# Tuning a nanobody against a GyrI-like protein

The target is a GyrI-like domain-containing protein from Nocardia, and the sequence used here may represent just one of its domains.

Target sequence: MSEPDVVIKSVPAVRVAESSSWAVGFESQAISPVIGPLFSELSDRLEKAGIAIAGPALAWYDRRDDGTVGVHACVPVAVEPAAAPDFSIVELPPLAQVASTVYRGNVNGIGAAWQALTRWVADNGFSTGAPCREVTLEWTPDPNGWVTELQQPLVPK

Starting nanobody: QVQLQESGGGLVQAGGSLRLSCAASGSTLLIQAMDWDRQAPGKQRELVATITSSGRTNYADSVKGRFTISRDNAKNTVYLQMNSLKPEDTAVYYCNAGERFPRSPITEYWGQGTQVTVSS

The predicted pose of the binder on its target:
């Protein structure tokens, strides 16, 4: 059986510095060129402002019916929005019920991992209407050593 | 942009020690894991040691127990302490790093390398 290891869990709210754009699709060749500059800008600005990272970098995606994807680069921070007026500091909401799986590998395989998670969710009687999240857990110079958590919020029923 | 600069290579007799340094500069906030690779003449580059932002380390079997990787986050610097050196350790040693964020392209930063020569 090639079914992914999926855990259903809650996810707490997290405060982030956020930068956003749009991609033509969900594949890594469409997302990476968009999200890379967003993180580069966030990294440069946060470093120059002396703002420490409070957790792993993450993204959330707003997938649309026409295939385009809202791309939201997020770096967790502890600063209050008033203390960083030049940043978009937002609180990402808590998620009561998330289908979570861990993907190990380079970004070229992440689409297949999302497809497997989406199939698991449907096969287990859930709907997937809320924006999904990707959380970086581990990075190494060897892309096969990368670890990413895929989080698919479940629609309450 | 990130730049990596290795230092600390040189000539040493078998059984000796060297300490390599790799200093990262530029926009380094999201640089999380770094490694040391080496390439001996006529051989493929091989992974030697890796250290993550949390301090987790991994080593190639050929160096385990002899080499120690460490980092100083305040200096954006990674070190490779090499003890009990053997002629087989002779190689150019390269530092490597990348940024930690979702959907990172396969983008790596490499130093120019530093020569380690271990005489018998």
């Amino acid at each position: 059986m090639s079914e992914p290891d999926v855990v259903i869990k809650s996810v707490p709210a997290v405060r982030v510095a956020e930068s956003s754009s749009w991609a033509v699709g969900f594949e890594s060749q469409a997302i990476s060129p968009v999200i890379g500059p967003l993180f580069s800008e966030l990294s440069d600005r946060l470093e120059k402002a002396g703002i420490a990272i409070a957790g792993p970098a993450l993204a959330w995606y707003d997938r649309r019916d026409d295939g385009t994807v809202g791309v939201h680069a997020c770096v967790p921070v502890a600063v209050e929005p008033a203390a960083a007026p030049d940043f978009s500091i937002v609180e990402l909401p808590p998620l009561a019920q998330v289908a979570s799986t861990v993907y190990r590998g380079n970004v070229n395989g992440i689409g297949a991992a999302w497809q497997a998670l989406t199939r698991w969710v449907a096969d287990n009687g859930f709907s997937t209407g809320a924006p999904c999240r990707e959380v970086t857990l581990e990075w190494t110079p060897d892309p096969n050593g990368w670890v990413t958590e895929l989080q698919q919020p479940l629609v309450p029923k | 942009q990130v730049q990596l600069q290795e230092s600390g290579g040189g000539l040493v007799q078998a059984g000796g020690s060297l300490r390599l340094s790799c200093a990262a500069s530029g926009s380094t906030l999201l640089i999380q894991a770094m490694d040391w690779d080496r390439q001996a003449p006529g051989k493929q580059r091989e992974l030697v040691a890796t250290i993550t932002s949390s301090g987790r380390t991994n080593y190639a079997d050929s160096v385990k127990g002899r080499f120690t990787i460490s980092r100083d986050n305040a200096k954006n610097t990674v070190y490779l302490q090499m003890n009990s050196l053997k002629p087989e350790d002779t190689a150019v040693y390269y530092c490597n790093a990348g940024e930690r964020f979702p959907r990172s392209p396969i983008t790596e930063y490499w130093g120019q390398g530093t020569q380690v020569t271990v005489s018998s």

The site spans helices, strands and loops. Hydrophobic target residues such as F39, L58 and W139 lie alongside acidic ones such as D44, E134 and E138. The starting nanobody meets this surface with all three of its binding loops, CDR1, CDR2 and CDR3. Numbering is sequential along each chain and follows no antibody scheme.

All structures and outcomes here are computed rather than measured, so real binding may differ. Each variant is made from, and compared with, the parent sequence, meaning the best design so far.

1. P102A, in CDR3, is computed to be unfavorable. The binder's proline nestles against target F39, A57, L58, A59 and T136, whereas the alanine variant cannot be placed with confidence. The ring probably both fills space and stiffens the loop, and it stays.

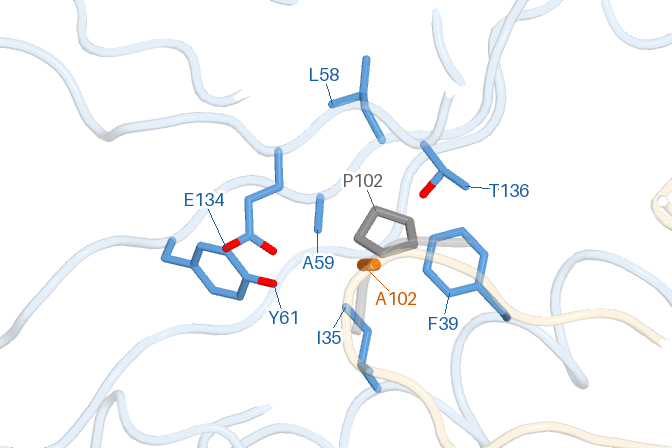
P102A is shown with the old side chain in gray, the new one in orange, and target residues including F39, L58, A59 and T136 in blue. Each close-up shows one of several predicted models, with close polar atoms joined by dashes; the description keeps to bonds found in a majority of the models.

2. E99Y, also in CDR3, leaves predicted binding about the same. The glutamate grazes target W139, and the tyrosine grazes target S43 instead. Nearby contacts shuffle, with binder I106 moving from target P143 to W139, for example, but no net benefit emerges and the swap is dropped.

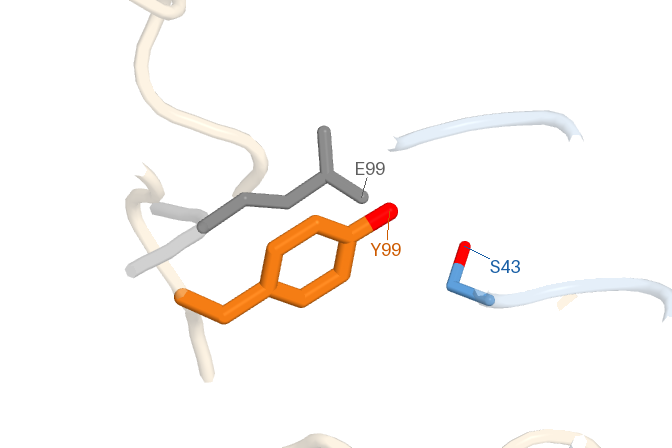
E99Y is shown with target S43.

3. Pairing S27A in CDR1 with F101E in CDR3 is predicted to diminish binding. In the parent sequence, S27 hydrogen-bonds to target D44 and F101 rests on target G36 and F39, while the variant has no reliable pose. Losing the hydroxyl could hurt, as could placing a charge against a nonpolar patch, but the effects cannot be separated. Neither swap is kept.

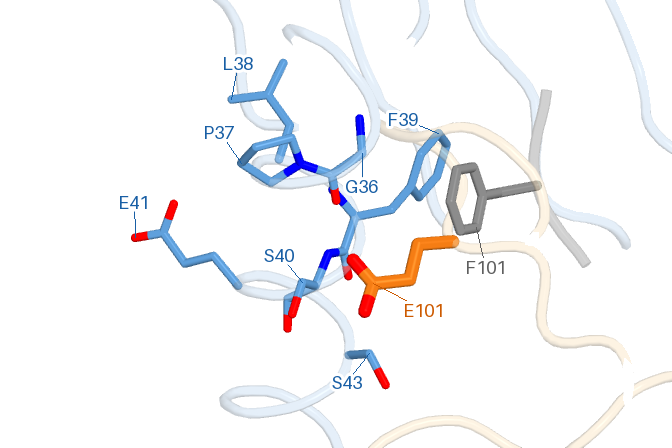
F101E is laid onto the parent's pose, near target residues including G36, F39 and S43.

4. S53R, in CDR2, brings a predicted gain. Neither side chain holds a steady contact with the target, although binder framework residue L47 now leans on target P141. A positive charge may suit this acidic target, but the contacts offer no direct explanation. R53 enters the parent sequence.

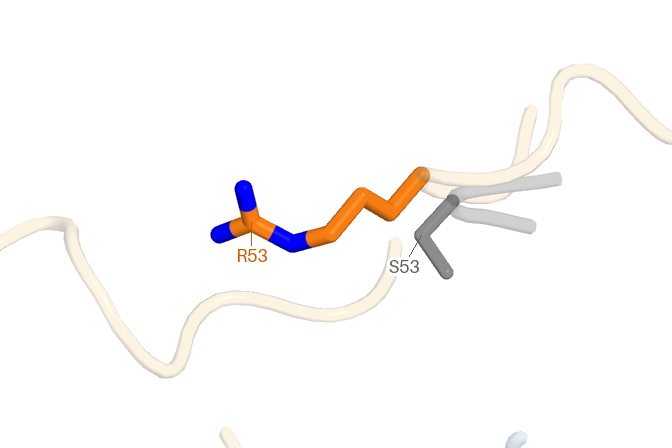
S53R is shown with no target residue close enough to draw.

5. P102A, tried now alongside R53, gives a large predicted loss. Proline again sits between target F39 and the strand surface around L58, A59 and T136, and alanine again leaves the binding arrangement uncertain. The arginine evidently does not compensate, so P102 remains.

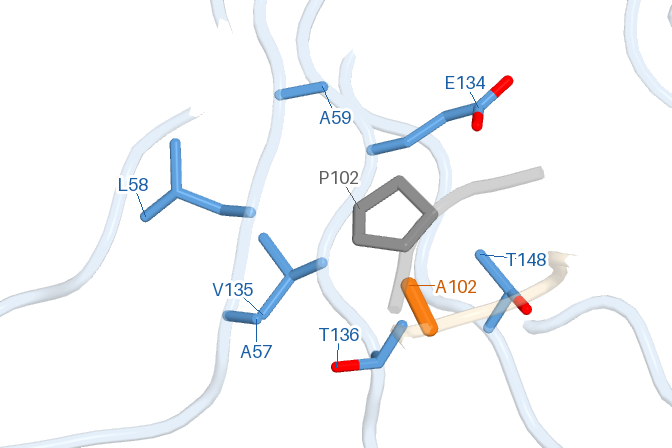
P102A is laid onto the parent's pose, near target residues including A57, L58, A59 and T136.

6. G98H, at the start of CDR3, is predicted to boost binding. Glycine hardly reaches target W139, whereas histidine packs against it. Tryptophan offers a broad, flat surface, which an added ring is likely to cover better than bare backbone can. The swap is carried forward.

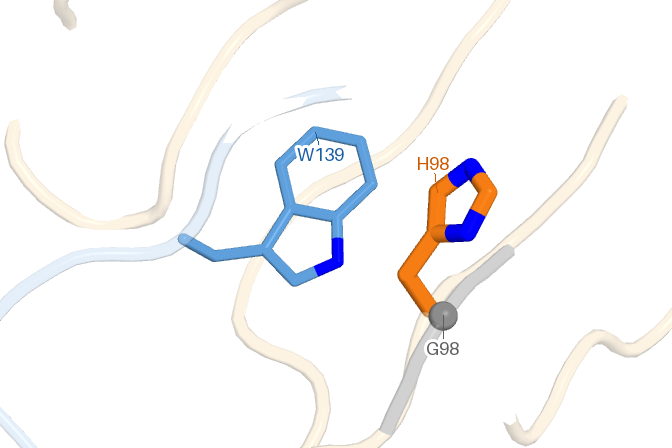
G98H is shown with target W139.

7. For D35S, at the end of CDR1, the predicted effect is positive. Aspartate only brushes target W139, and serine makes no lasting target contact. The benefit may come from removing a charge that is poorly accommodated beside the tryptophan. S35 joins the parent sequence.

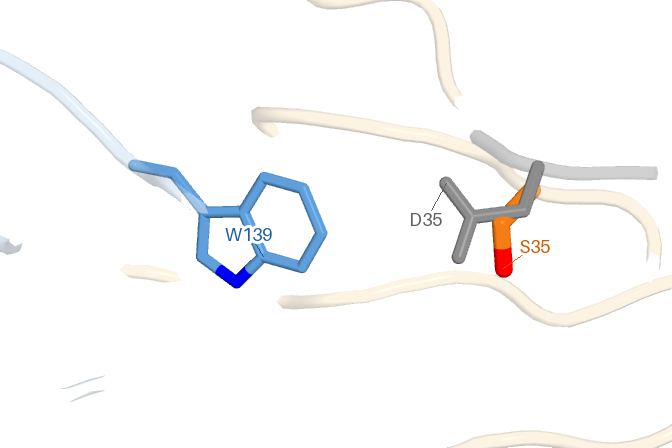
D35S is shown with target W139.

8. The CDR3 pair F101V and I106Q is computed to be favorable. In the parent sequence, F101 spreads over target I35, G36 and F39, while the smaller valine keeps only F39. Binder I106 lies against target P143 and W146; glutamine gives up P143, retains W146 and adds a hydrogen bond to W139. Either a better fit or the new polar contact could be responsible, and both swaps are kept.

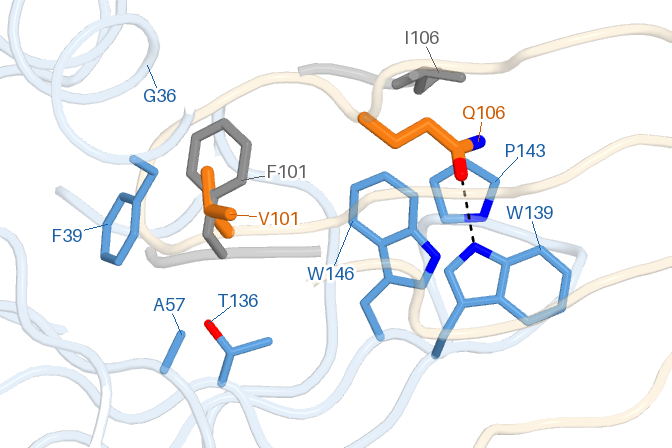
F101V and I106Q are shown with target residues including F39, W139, P143 and W146.

9. With S35D, the nanobody is expected to be a weaker binder. The restored aspartate regains its glancing contact with target W139, which serine lacks. This agrees with variant 7 and supports the idea that a carboxylate is costly here. Serine stays.

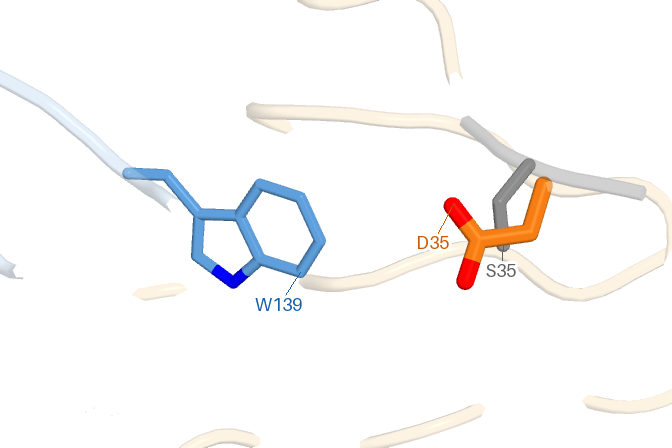
S35D is shown with target W139.

10. I31V, in CDR1, is computed to be roughly neutral. Neither residue engages the target consistently, which probably explains why trimming one carbon matters so little. The parent sequence keeps I31.

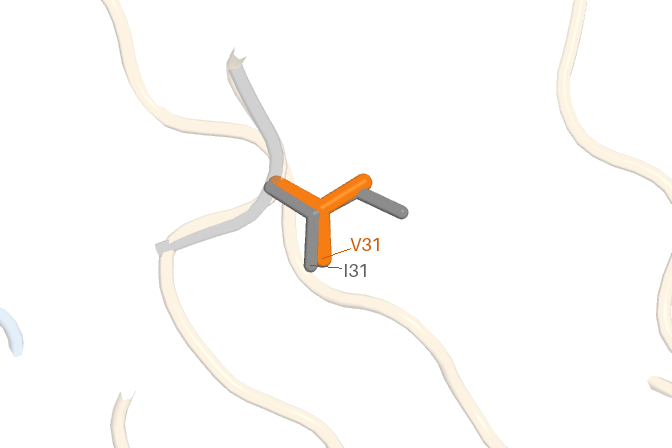
I31V is shown with no target residue near enough to draw.

11. P102K is predicted to diminish binding sharply. No dependable pose replaces the one in which proline fits against target F39 and its neighbors. Lysine is long, flexible and charged, apparently a poor match for this largely nonpolar spot despite the target's nearby E134. The swap is discarded.

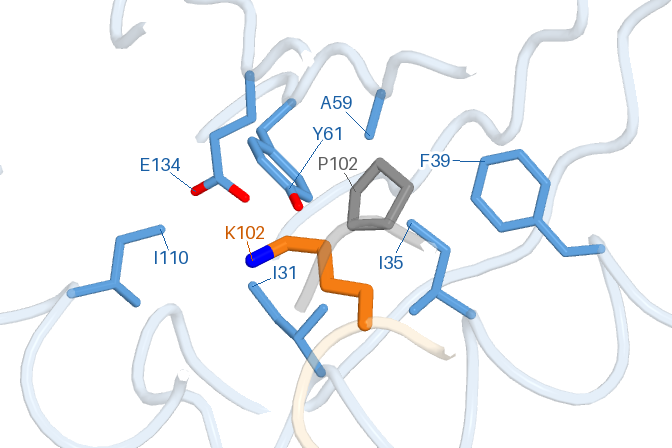
P102K is laid onto the parent's pose, near target residues including F39, A59, Y61 and E134.

12. V101F produces a large predicted loss. Phenylalanine keeps valine's contact with target F39 and adds G36, while binder Q106 gains packing against target W139. The extra contacts do not explain the result, though the bulky ring may strain the loop's fit. Valine is retained, and this reversal shows that it is preferred at least when Q106 is present.

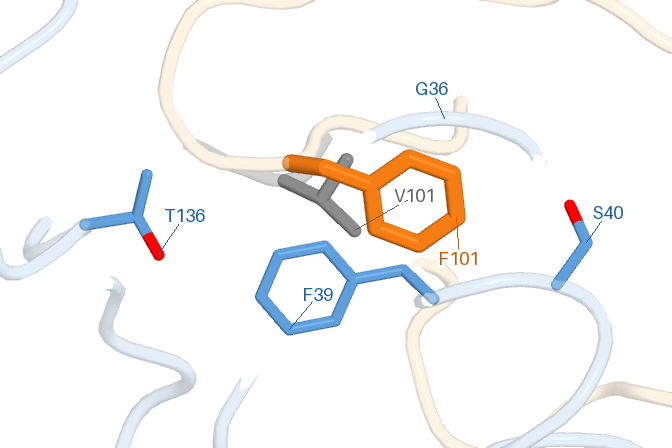
V101F is shown with target G36, F39, S40 and T136.

13. S54T, in CDR2, makes little predicted difference. Serine skims target E138, and threonine has no stable target contact, suggesting that this light touch contributes little. The parent sequence is unchanged.

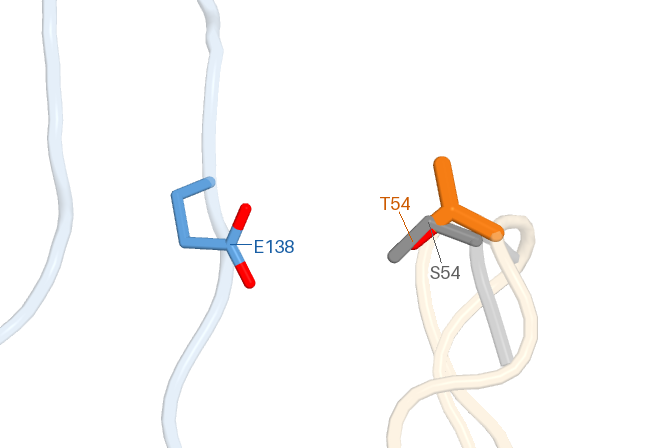
S54T is shown with target E138.

14. Combining R53G with P102L is computed to be strongly unfavorable. Glycine loses the arginine's faint contact with target I53. Leucine keeps most of proline's partners, trading target A57 for E134 and V135, but binder R100 loses its packing on target T136 and its hydrogen bonds to the backbone of E138 and V147. Leucine may be displacing the loop, although undoing the earlier gain at position 53 could also contribute. Both swaps are dropped.

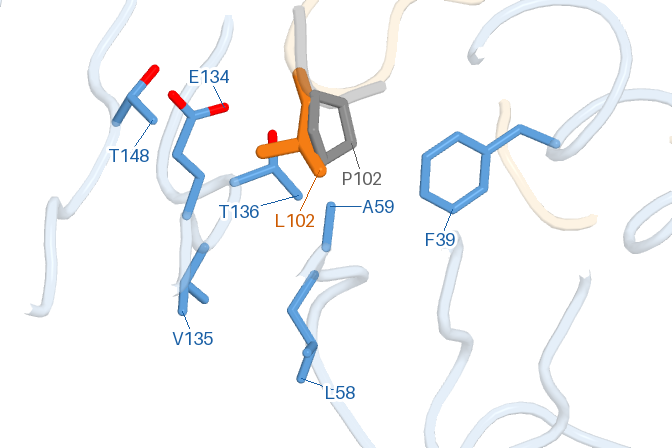
P102L is shown with target residues including F39, L58, E134, V135 and T136.

15. For H98G, the predicted effect is strongly negative. Histidine's packing against target W139 dwindles to a marginal contact. Binder T50 also comes away from W139, and binder L47 from target P141, so the histidine seems to support a wider patch than the one it touches. H98 stays.

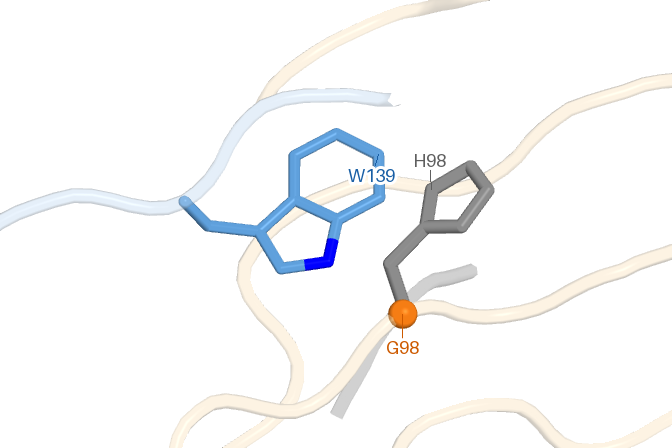
H98G is shown with target W139.

The best design overall is variant 8, which carries D35S, S53R, G98H, F101V and I106Q. It is expected to be a much stronger binder than the starting nanobody, and its interface is predicted with confidence.

Final nanobody: QVQLQESGGGLVQAGGSLRLSCAASGSTLLIQAMSWDRQAPGKQRELVATITRSGRTNYADSVKGRFTISRDNAKNTVYLQMNSLKPEDTAVYYCNAHERVPRSPQTEYWGQGTQVTVSS

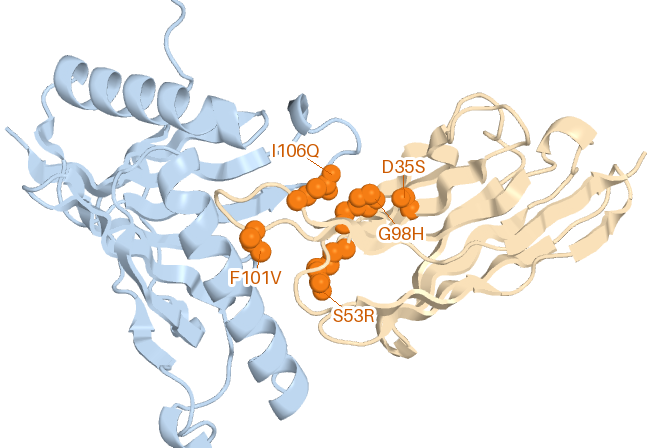
The final complex is shown with the target in pale blue, the binder in pale orange, and side chains that differ from the start as orange spheres.

On this target, the predictions favor compact nonpolar CDR3 side chains against target F39: valine at binder position 101 and proline at 102. Arginines flank this pair. Binder R100 hydrogen-bonds to target T148 and the backbone of E138 and V147, while binder R103 forms a salt bridge with target E134. Elsewhere, binder R56 pairs with target E138, binder S27 hydrogen-bonds to target D44, and the CDR1 leucines L29 and L30 cover the neighboring helix surface. None of these supporting residues is swapped alone, so their importance is inferred from the modelled structure.

Around target W139, the predictions favor a histidine ring at binder position 98 and a small, neutral serine at 35. Glutamine at 106 offers a hydrogen bond there, though its own contribution is not isolated. Arginine is preferred to serine at 53 for reasons that remain unclear, and the swaps tried at 31, 54 and 99 make little difference.

The predictions argue against replacing the binder's P102, leaving glycine at 98, putting aspartate at 35, or using phenylalanine at 101 alongside Q106. Added bulk is favored at 98 and disfavored at 101, so each side chain needs to be sized for the patch it faces.